# A nanobody against a helical face of polyprenyl synthetase

This site on polyprenyl synthetase posed a problem of mixed chemistry. Its helices presented aliphatic and aromatic side chains among charged and polar ones, so a binder had to cover nonpolar surface while leaving polar groups either paired or in water. All structures and outcomes described here were computed, and none was tested by experiment.

Target sequence: MEDELNNLVNDAGIPSVSKLYGYFFQNSGKHLRPALVFLSAGAVKKQQTNEENHLIQLGFALELLHSASLVHDDIIDEDMTRRGQKTLNNMFGNKIAVLAGDTLFSHAYSITSNLFPREYSQVVADLSFKMCVAEIEQAKGNINREKYFNIIEGKTALFTSVCCKLGAILAGGTKSEIKSLESFGLNFGMAYQIKDDFVDGDPNALKYVTMDDARAFSSKAKKAIAGLDDSVYKQNLCELMDYMMNV

Starting nanobody (VHH): QVQLVESGGGLVQAGGSLRLSCAASGFSLLLLTIAWFRRAPGKEREFVAAIIAIFGKTYYADSVKGRFTISRDHAKNTVSLQMNSLRPEDTAVYYCAAVLGGLFGVPPEGEYDYWGQGTRVTVSA

Folding the sequences together gives this model.
Amino acid sequence: MEDELNNLVNDAGIPSVSKLYGYFFQNSGKHLRPALVFLSAGAVKKQQTNEENHLIQLGFALELLHSASLVHDDIIDEDMTRRGQKTLNNMFGNKIAVLAGDTLFSHAYSITSNLFPREYSQVVADLSFKMCVAEIEQAKGNINREKYFNIIEGKTALFTSVCCKLGAILAGGTKSEIKSLESFGLNFGMAYQIKDDFVDGDPNALKYVTMDDARAFSSKAKKAIAGLDDSVYKQNLCELMDYMMNV
Amino acid sequence: QVQLVESGGGLVQAGGSLRLSCAASGFSLLLLTIAWFRRAPGKEREFVAAIIAIFGKTYYADSVKGRFTISRDHAKNTVSLQMNSLRPEDTAVYYCAAVLGGLFGVPPEGEYDYWGQGTRVTVSA
């Protein structure tokens, strides 16, 4: 008589993509990057956009890209929990977690390469490259104030900048509008990451920055879009900035 | 933080209608996914309807599809649940719940960070 628990061994193979996605996204966070995409598009249109389906796909792709970085960072940092649950590397081991991160990353590229002409798809690829470079520079150590800012720019702020930029582009923004929202996203990410690092007690943040640095970037973000026409979307970009600074 | 206050509950005869309202304060409704849940006497709380942040896509439990309509008013910062063709089994305390984000489908009940105190709906035979 064969053991019924052999089903656990038989099911211990490589999980389906659906299972990996289901596990990772069961506690999905606030969807900050998609929100920046959608609000930036709305700030250009001043109303609900006709291209809602494409904006949703872009927001989803950028959330996949962000999630891929989190999965891989948890492996690198040997983190065992995230958002109150076991990380993929803790739950399924490093091999499965590496493959899951690669899958998320590849899926994001599949979506964005279909949404945009080549030059805008290149923006997402360049973002991914610069994020990796920033992680490598952080791992090398020898951090000073200037390097700290450069690292968090590459690690975080370029991502939020690209979210706002691509949202504005999809909405048909003028060159001036796109530049304003790109600058908002960059300063938003700087403020958010500095605040997060400082509140979390990051040794480099405690040594090299203060909350006044984060507040300065928050102020620059709001100034970057002050010239846009008033709208509920512009107001909510600023409100989201304030929310992130206070959590 | 976000505060939610429900209103519009009451007693109604079967076949009648009620309109529930959920007033949000402390944060913009545009960035919140809002859902209605209900708890009937002796039963577990169950999902009724949701409206997703930003684009406002709506979702309904099968038991209420075609009878209930969820909508939002950004000027008043309120979400409404229009309940038509009410049945005795719709008798419950109705709760408004909110979460920041939830952009890609209805969040499970455990992901809602903010809850109202509830409003009672009684549907008489």

Numbering is sequential along each chain and follows no antibody scheme. Every edit was made in the binder, and each design was compared with the parent sequence, meaning the best design up to that point.

## The leucines of CDR1 and CDR3

Upon p.Leu30Ile and p.Leu31Gln, the complex was predicted to form far less readily. In the parent, binder Leu30 lay against target Val232, Tyr233 and Asn236, and binder Leu31 against target Leu39, Asn236 and Leu240. The variant could not be placed reliably. A polar amide between target leucines was a plausible cause, although the altered branching at position 30 may also have mattered.

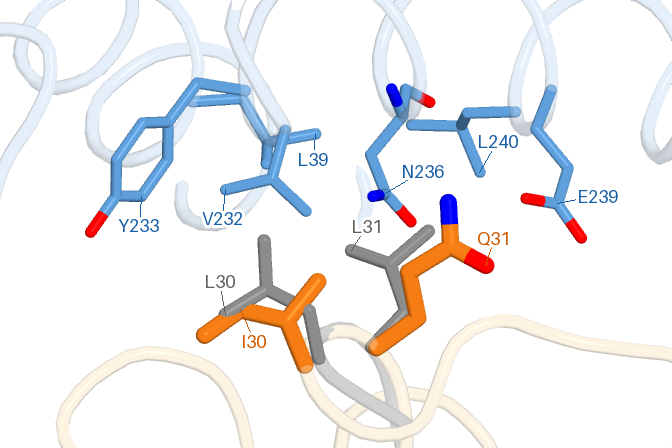
Edits p.Leu30Ile and p.Leu31Gln are overlaid on the parent's pose, with old side chains gray, new ones orange and target residues, including Leu39, Tyr233 and Asn236, blue. Throughout, dashed lines are the polar contacts of just the one model drawn; the text goes by what most predictions agree on, which may be fewer bonds.

The binder with p.Leu29Ser and p.Leu103Pro fell far short of the parent sequence in the prediction, and its position was uncertain. Binder Leu29 had made no lasting contact, whereas Leu103 had covered target His31, Pro34, Ala35 and Phe38 and hydrogen-bonded to His31 through its backbone. Proline lacks both an amide hydrogen and leucine's reach, which made it the likelier culprit.

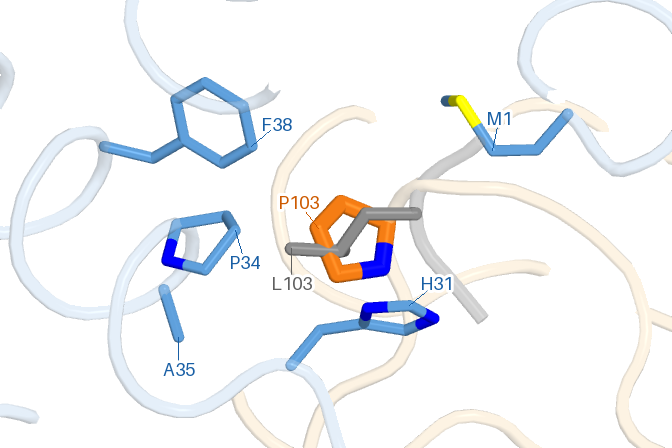
Edit p.Leu103Pro is shown with target His31, Pro34, Ala35 and Phe38.

Modeled next were p.Ile54Trp and p.Leu103Ser, which appeared to impair binding severely. Binder Ile54, in CDR2, had rested on target Ala35, Phe38 and Leu39, adjoining the patch under binder Leu103. No dependable pose emerged. Tryptophan may have crowded this surface while serine left it uncovered, but the effects could not be separated.

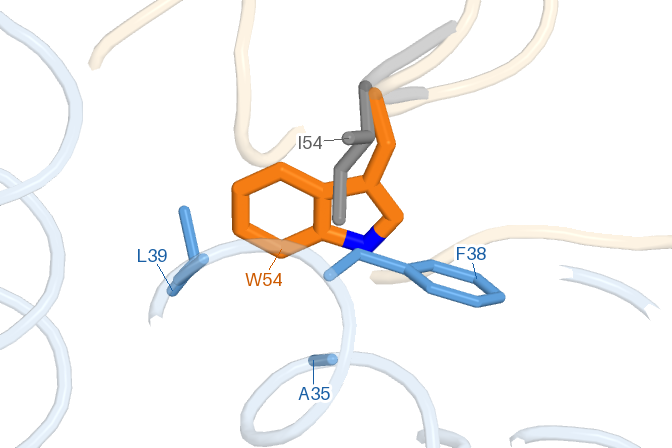
Edit p.Ile54Trp is overlaid on the parent's pose beside target Ala35, Phe38 and Leu39.

## CDR3 around target Lys30 and His31

With p.Ile34Met and p.Gly101Phe, affinity was expected to increase, and both edits entered the parent sequence. Binder Gly101 had only grazed target Lys30 and His31; the phenyl ring lay against both and reached Leu32, Ala35 and Leu240. Binder Phe104 also gained a backbone hydrogen bond to target Leu5 while losing contact with Phe38. Position 34 had no steady contact before or after, so the newly buried surface at 101 probably explained the gain, though it was not isolated.

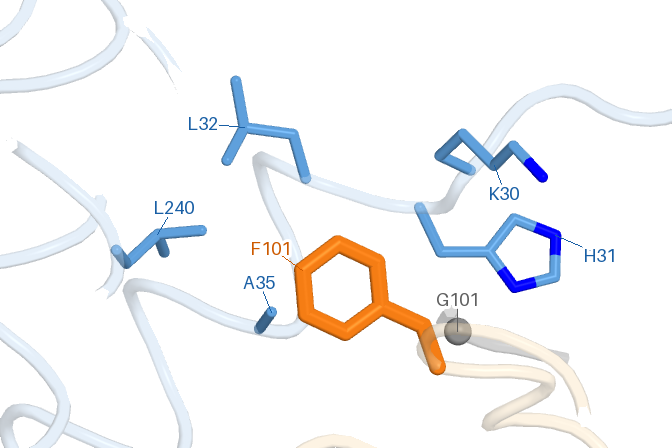
Edit p.Gly101Phe is shown among target Lys30, His31, Leu32, Ala35 and Leu240.

Upon p.Leu103Pro and p.Glu111Gly, the modeled complex formed less readily. Proline still met target His31 and Phe38, but lost Pro34, Ala35 and the backbone hydrogen bond. Binder position 111 gave up only a faint contact with target Gln26, and binder Ile54 parted from target Leu39. Poorer coverage at 103 seemed the main cost.

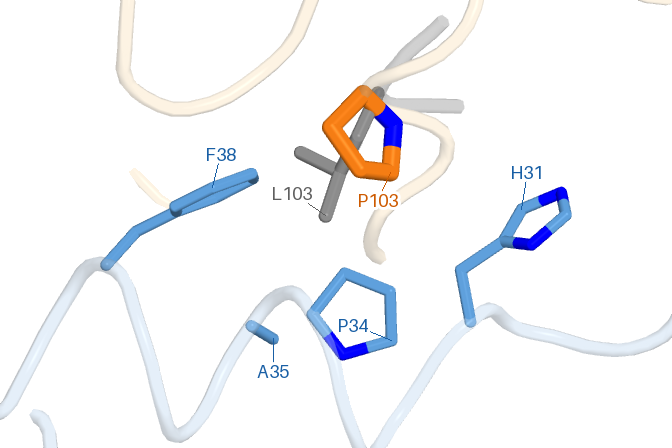
Edit p.Leu103Pro appears beside target His31, Pro34, Ala35 and Phe38.

The binder with p.Ile54Leu and p.Leu100Trp was predicted to underperform the parent sequence greatly, and had no well-defined placement. Binder Leu100 had leaned on target Tyr243, where an indole may have been too bulky. Leucine at 54 preserved size and hydrophobicity but moved the branch point, possibly spoiling the fit against target Ala35, Phe38 and Leu39.

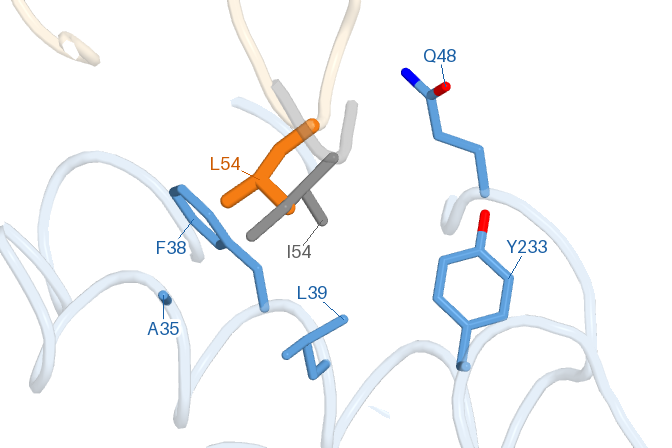
Edit p.Ile54Leu is shown with target Ala35, Phe38, Leu39 and Tyr233.

## The polar rim and the target's N-terminus

The model of p.Ser28Thr with p.Lys57Arg suggested that binding was about unchanged, and the parent sequence was retained. Binder Thr28 kept serine's hydrogen bond to target Asn236 and added packing there and on Glu239. Where lysine had made no stable contact, binder Arg57 formed salt bridges with target Glu4 and Glu52 and a hydrogen bond to Asn53. Such polar pairs may barely repay the cost of shedding water.

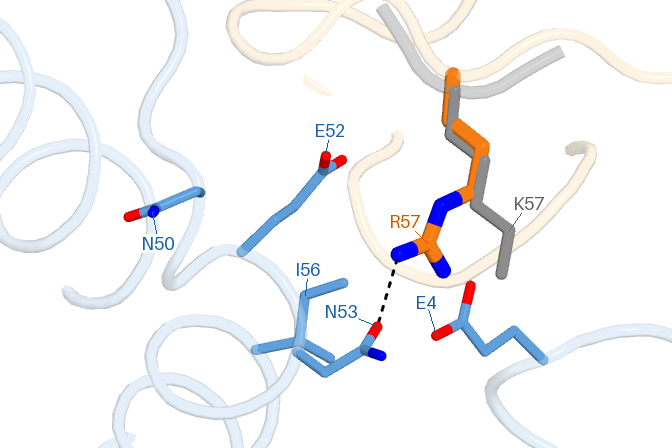
Edit p.Lys57Arg is shown near target Glu4, Glu52 and Asn53.

With p.Phe27Tyr and p.Gly105Pro, predicted affinity decreased. Binder Tyr27 stayed against target Tyr243 and added a hydrogen bond to it. Proline met target Leu5, where glycine had merely brushed Glu4. Despite other new contacts, binder Phe104 lost its backbone bond to target Leu5 and bonded to His31 instead, suggesting that proline had bent the loop unfavorably.

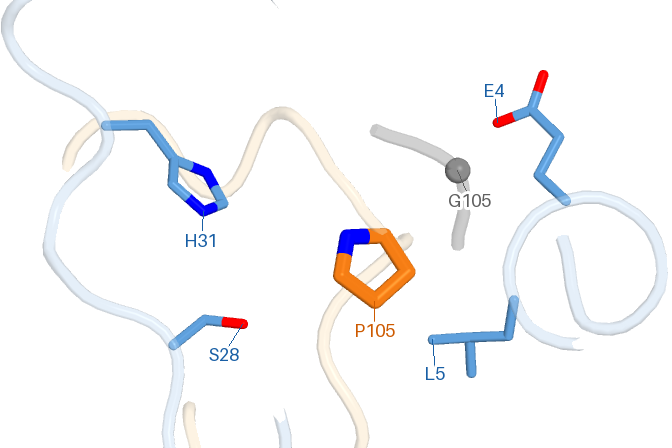
Edit p.Gly105Pro is shown with target Glu4, Leu5, Ser28 and His31.

Upon p.Gly56Glu and p.Gly105Asp, the complex was computed to form less readily. Binder Glu56 scarcely reached target Gln48, and binder Asp105 found no steady partner. Binder Phe104 regained target Phe38 but again lost its backbone bond to Leu5. That loss accompanied both replacements of Gly105, so glycine's conformational freedom may have supported the bond.

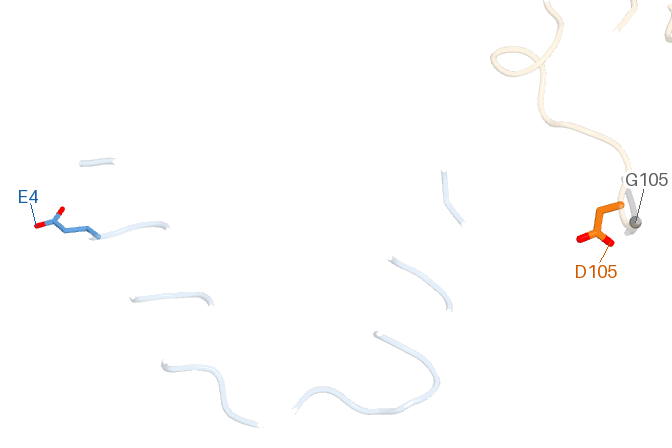
Edit p.Gly105Asp is shown beside target Glu4.

## CDR2 and the aromatic residues of CDR3

The binder with p.Ile54Asn and p.Phe104Ile ranked far below the parent sequence in predicted binding. The ring of binder Phe104 had sat among target His31, Pro34, Ile56, Gly59 and Phe60, and no trustworthy arrangement was found for the variant. Isoleucine probably filled that hollow poorly, while asparagine brought a polar group to the nonpolar patch beneath position 54.

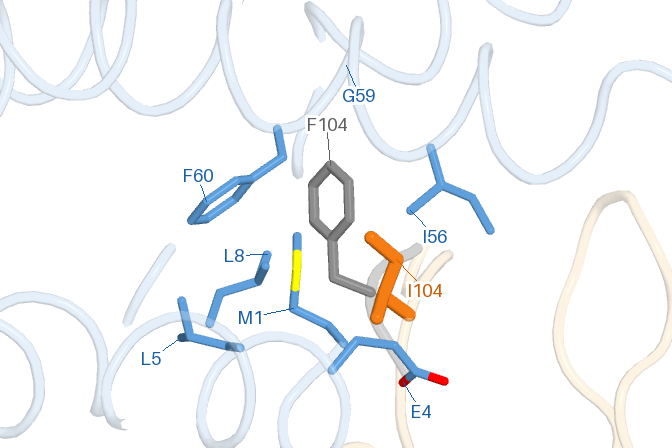
Edit p.Phe104Ile is shown with target Leu5, Ile56, Gly59 and Phe60.

When p.Leu29Ser and p.Lys57Arg were modeled together, they appeared to enhance binding, and both were carried forward. The contacts did not explain why. Binder position 29 still had no steady partner, binder Arg57 only skimmed target Glu52, and binder Leu103 lost its backbone bond to target His31. The result did suggest that serine at 29 had not driven the earlier loss alongside proline at 103.

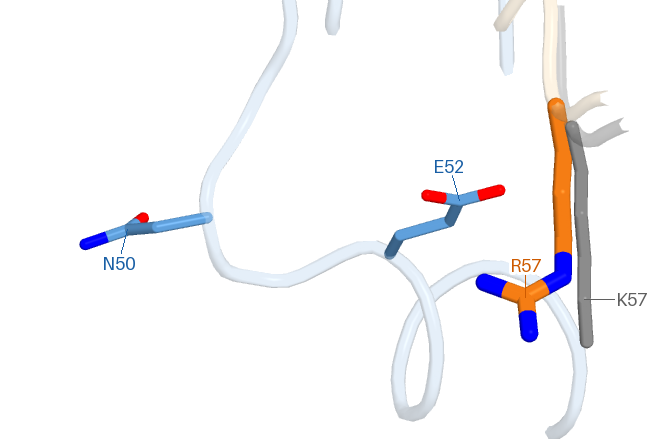
Edit p.Lys57Arg appears near target Asn50 and Glu52.

With p.Leu100Asp and p.Phe104Val, affinity was expected to drop sharply, and the binding geometry was left unresolved. In this parent, binder Phe104 also touched target Leu5 and Leu8, and its backbone bonded to Glu4 and Leu5. Valine was presumably too small to span that pocket, and aspartate put a charge where leucine had covered target Tyr243.

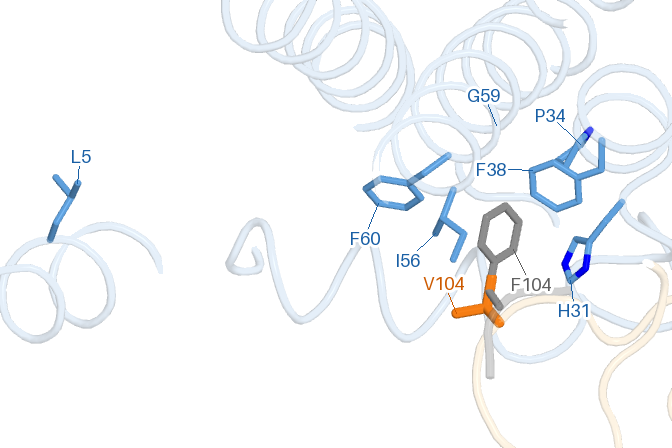
Edit p.Phe104Val is shown among target Leu5, Pro34, Ile56 and Phe60.

Upon p.Phe101Trp and p.Val106Arg, the predicted complex formed far less readily. Binder Trp101 kept most of phenylalanine's neighbors, exchanging target His31 for Met244. Binder Val106 had rested on target Met1, but arginine hardly touched Met1 or Asp3, and the binder's framework Phe47 lost Met1 as well. Either an oversized ring or the uncovered methionine could have been responsible.

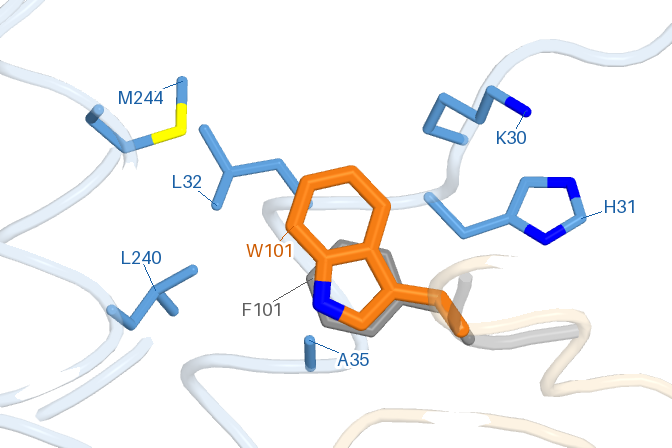
Edit p.Phe101Trp is shown with target His31, Leu32, Leu240 and Met244.

The binder with p.Phe27Tyr and p.Phe101Trp trailed the parent sequence by a wide margin in the calculation, without a credible pose. Binder Phe27 had lain on target Tyr243, and binder Phe101 had bridged from target Lys30 to Leu240. Both designs containing Trp101 thus fared very poorly, consistent with a size limit there, although each carried another suspect edit.

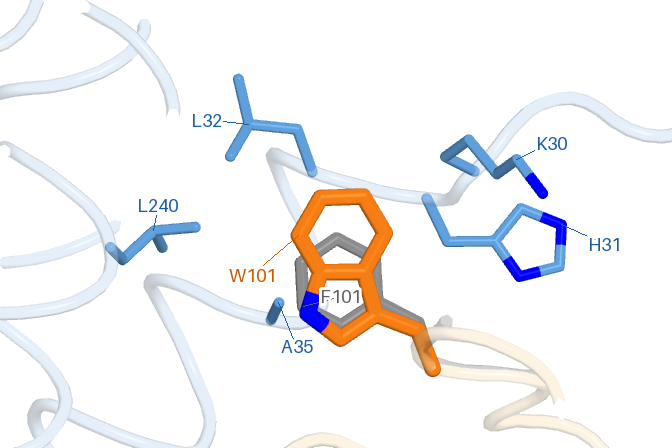
Edit p.Phe101Trp appears among target Lys30, His31, Leu32, Ala35 and Leu240.

## The surface around target Phe38

In the model, p.Phe55Trp with p.Phe104Asn appeared to impair binding greatly, and the nanobody adopted a different pose. Binder Phe55 had contacted target Phe38, Glu52 and Leu55, with a backbone bond to Gln48. Tryptophan instead lay among target Leu5, His31, Pro34, Gly59, Phe60 and Glu63, largely the former pocket of binder Phe104, while Asn104 barely reached target Gln26, Asn27 and Ser28. The vacated pocket seemed to have drawn in another aromatic ring at the expense of the original arrangement.

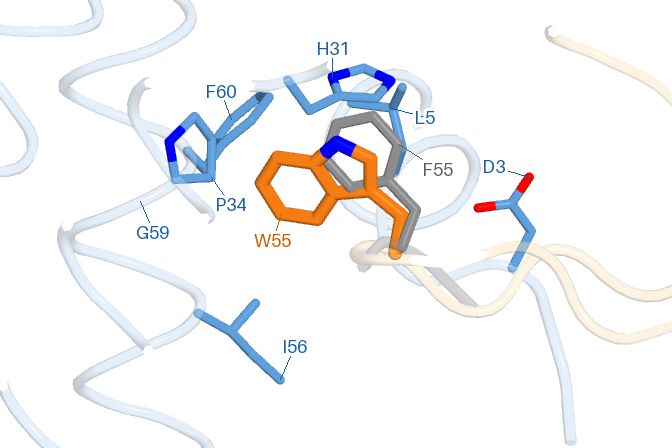
Edit p.Phe55Trp is shown near target Leu5, His31, Pro34 and Phe60, with the parent overlaid on the variant's pose.

With p.Leu30Gly and p.Phe55Ile, affinity was predicted to increase, and both edits were kept. Binder Gly30 gave up target Val232 and Tyr233 and only brushed Asn236, while binder Leu31 gained contact with target Glu239. Binder Ile55 retained target Phe38 and exchanged Gln48, Glu52 and Leu55 for Ile56. Smaller side chains may have let the loops settle better, but the contacts alone did not account for the gain.

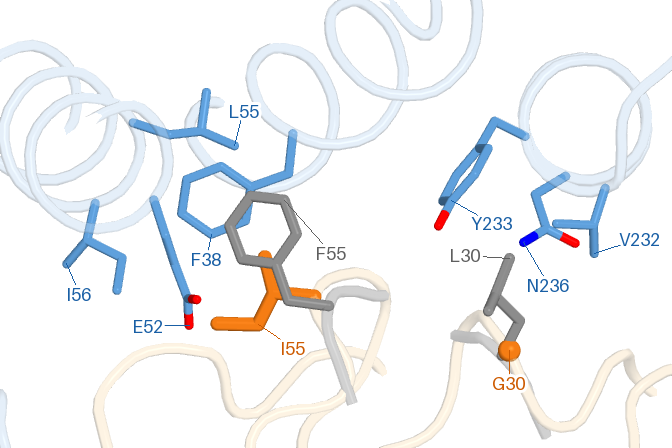
Edits p.Phe55Ile and p.Leu30Gly are shown with target Phe38, Ile56, Val232, Tyr233 and Asn236.

## The interface as a whole

This last design was the best overall and ranked far above the start in predicted binding. It carried p.Leu29Ser, p.Leu30Gly, p.Ile34Met, p.Phe55Ile, p.Lys57Arg and p.Gly101Phe, and its interface was modeled with confidence.

Final sequence: QVQLVESGGGLVQAGGSLRLSCAASGFSSGLLTMAWFRRAPGKEREFVAAIIAIIGRTYYADSVKGRFTISRDHAKNTVSLQMNSLRPEDTAVYYCAAVLFGLFGVPPEGEYDYWGQGTRVTVSA

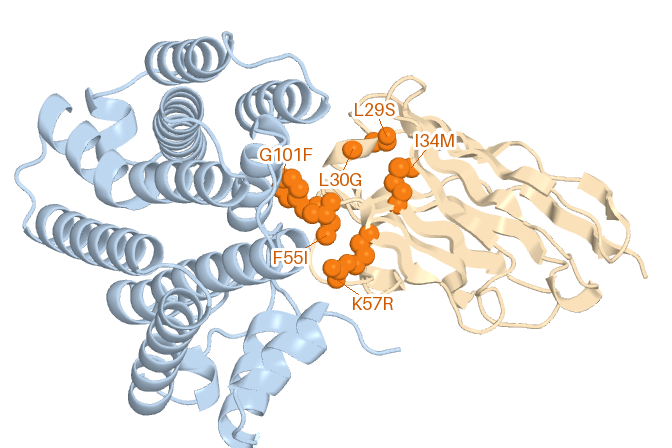
The whole final complex is shown with the target pale blue, the binder pale orange and side chains that differ from the start as orange spheres.

The predictions favored a closely fitted nonpolar core. In CDR3, this meant phenylalanine at 101 against target Leu32, Ala35 and Leu240, leucine at 103 across target His31, Pro34, Ala35 and Phe38, and phenylalanine at 104 between target Leu5, Ile56 and Phe60, followed by a flexible glycine. Binder Leu31, Ile54 and Ile55 extended the aliphatic cover around target Phe38 and Leu39. At the edges, binder Phe27 and Leu100 met target Tyr243, and binder Phe47 and Val106 met target Met1.

The favored rim was polar, pairing binder Ser28 with target Asn236, binder Arg57 with target Glu4 and Glu52, and binder Asp113 with target Lys30, although added polar contacts did not by themselves ensure a gain. Binder positions 29 and 30 needed no large side chain.

Because edits always came in pairs, the cautions for individual positions remained inferences. The predictions disfavored polar or charged replacements at binder positions 31, 100 and 106, every tested departure from Ile54 or Gly105, proline or serine at 103, smaller side chains at 104, and tryptophan wherever it was tried in the core.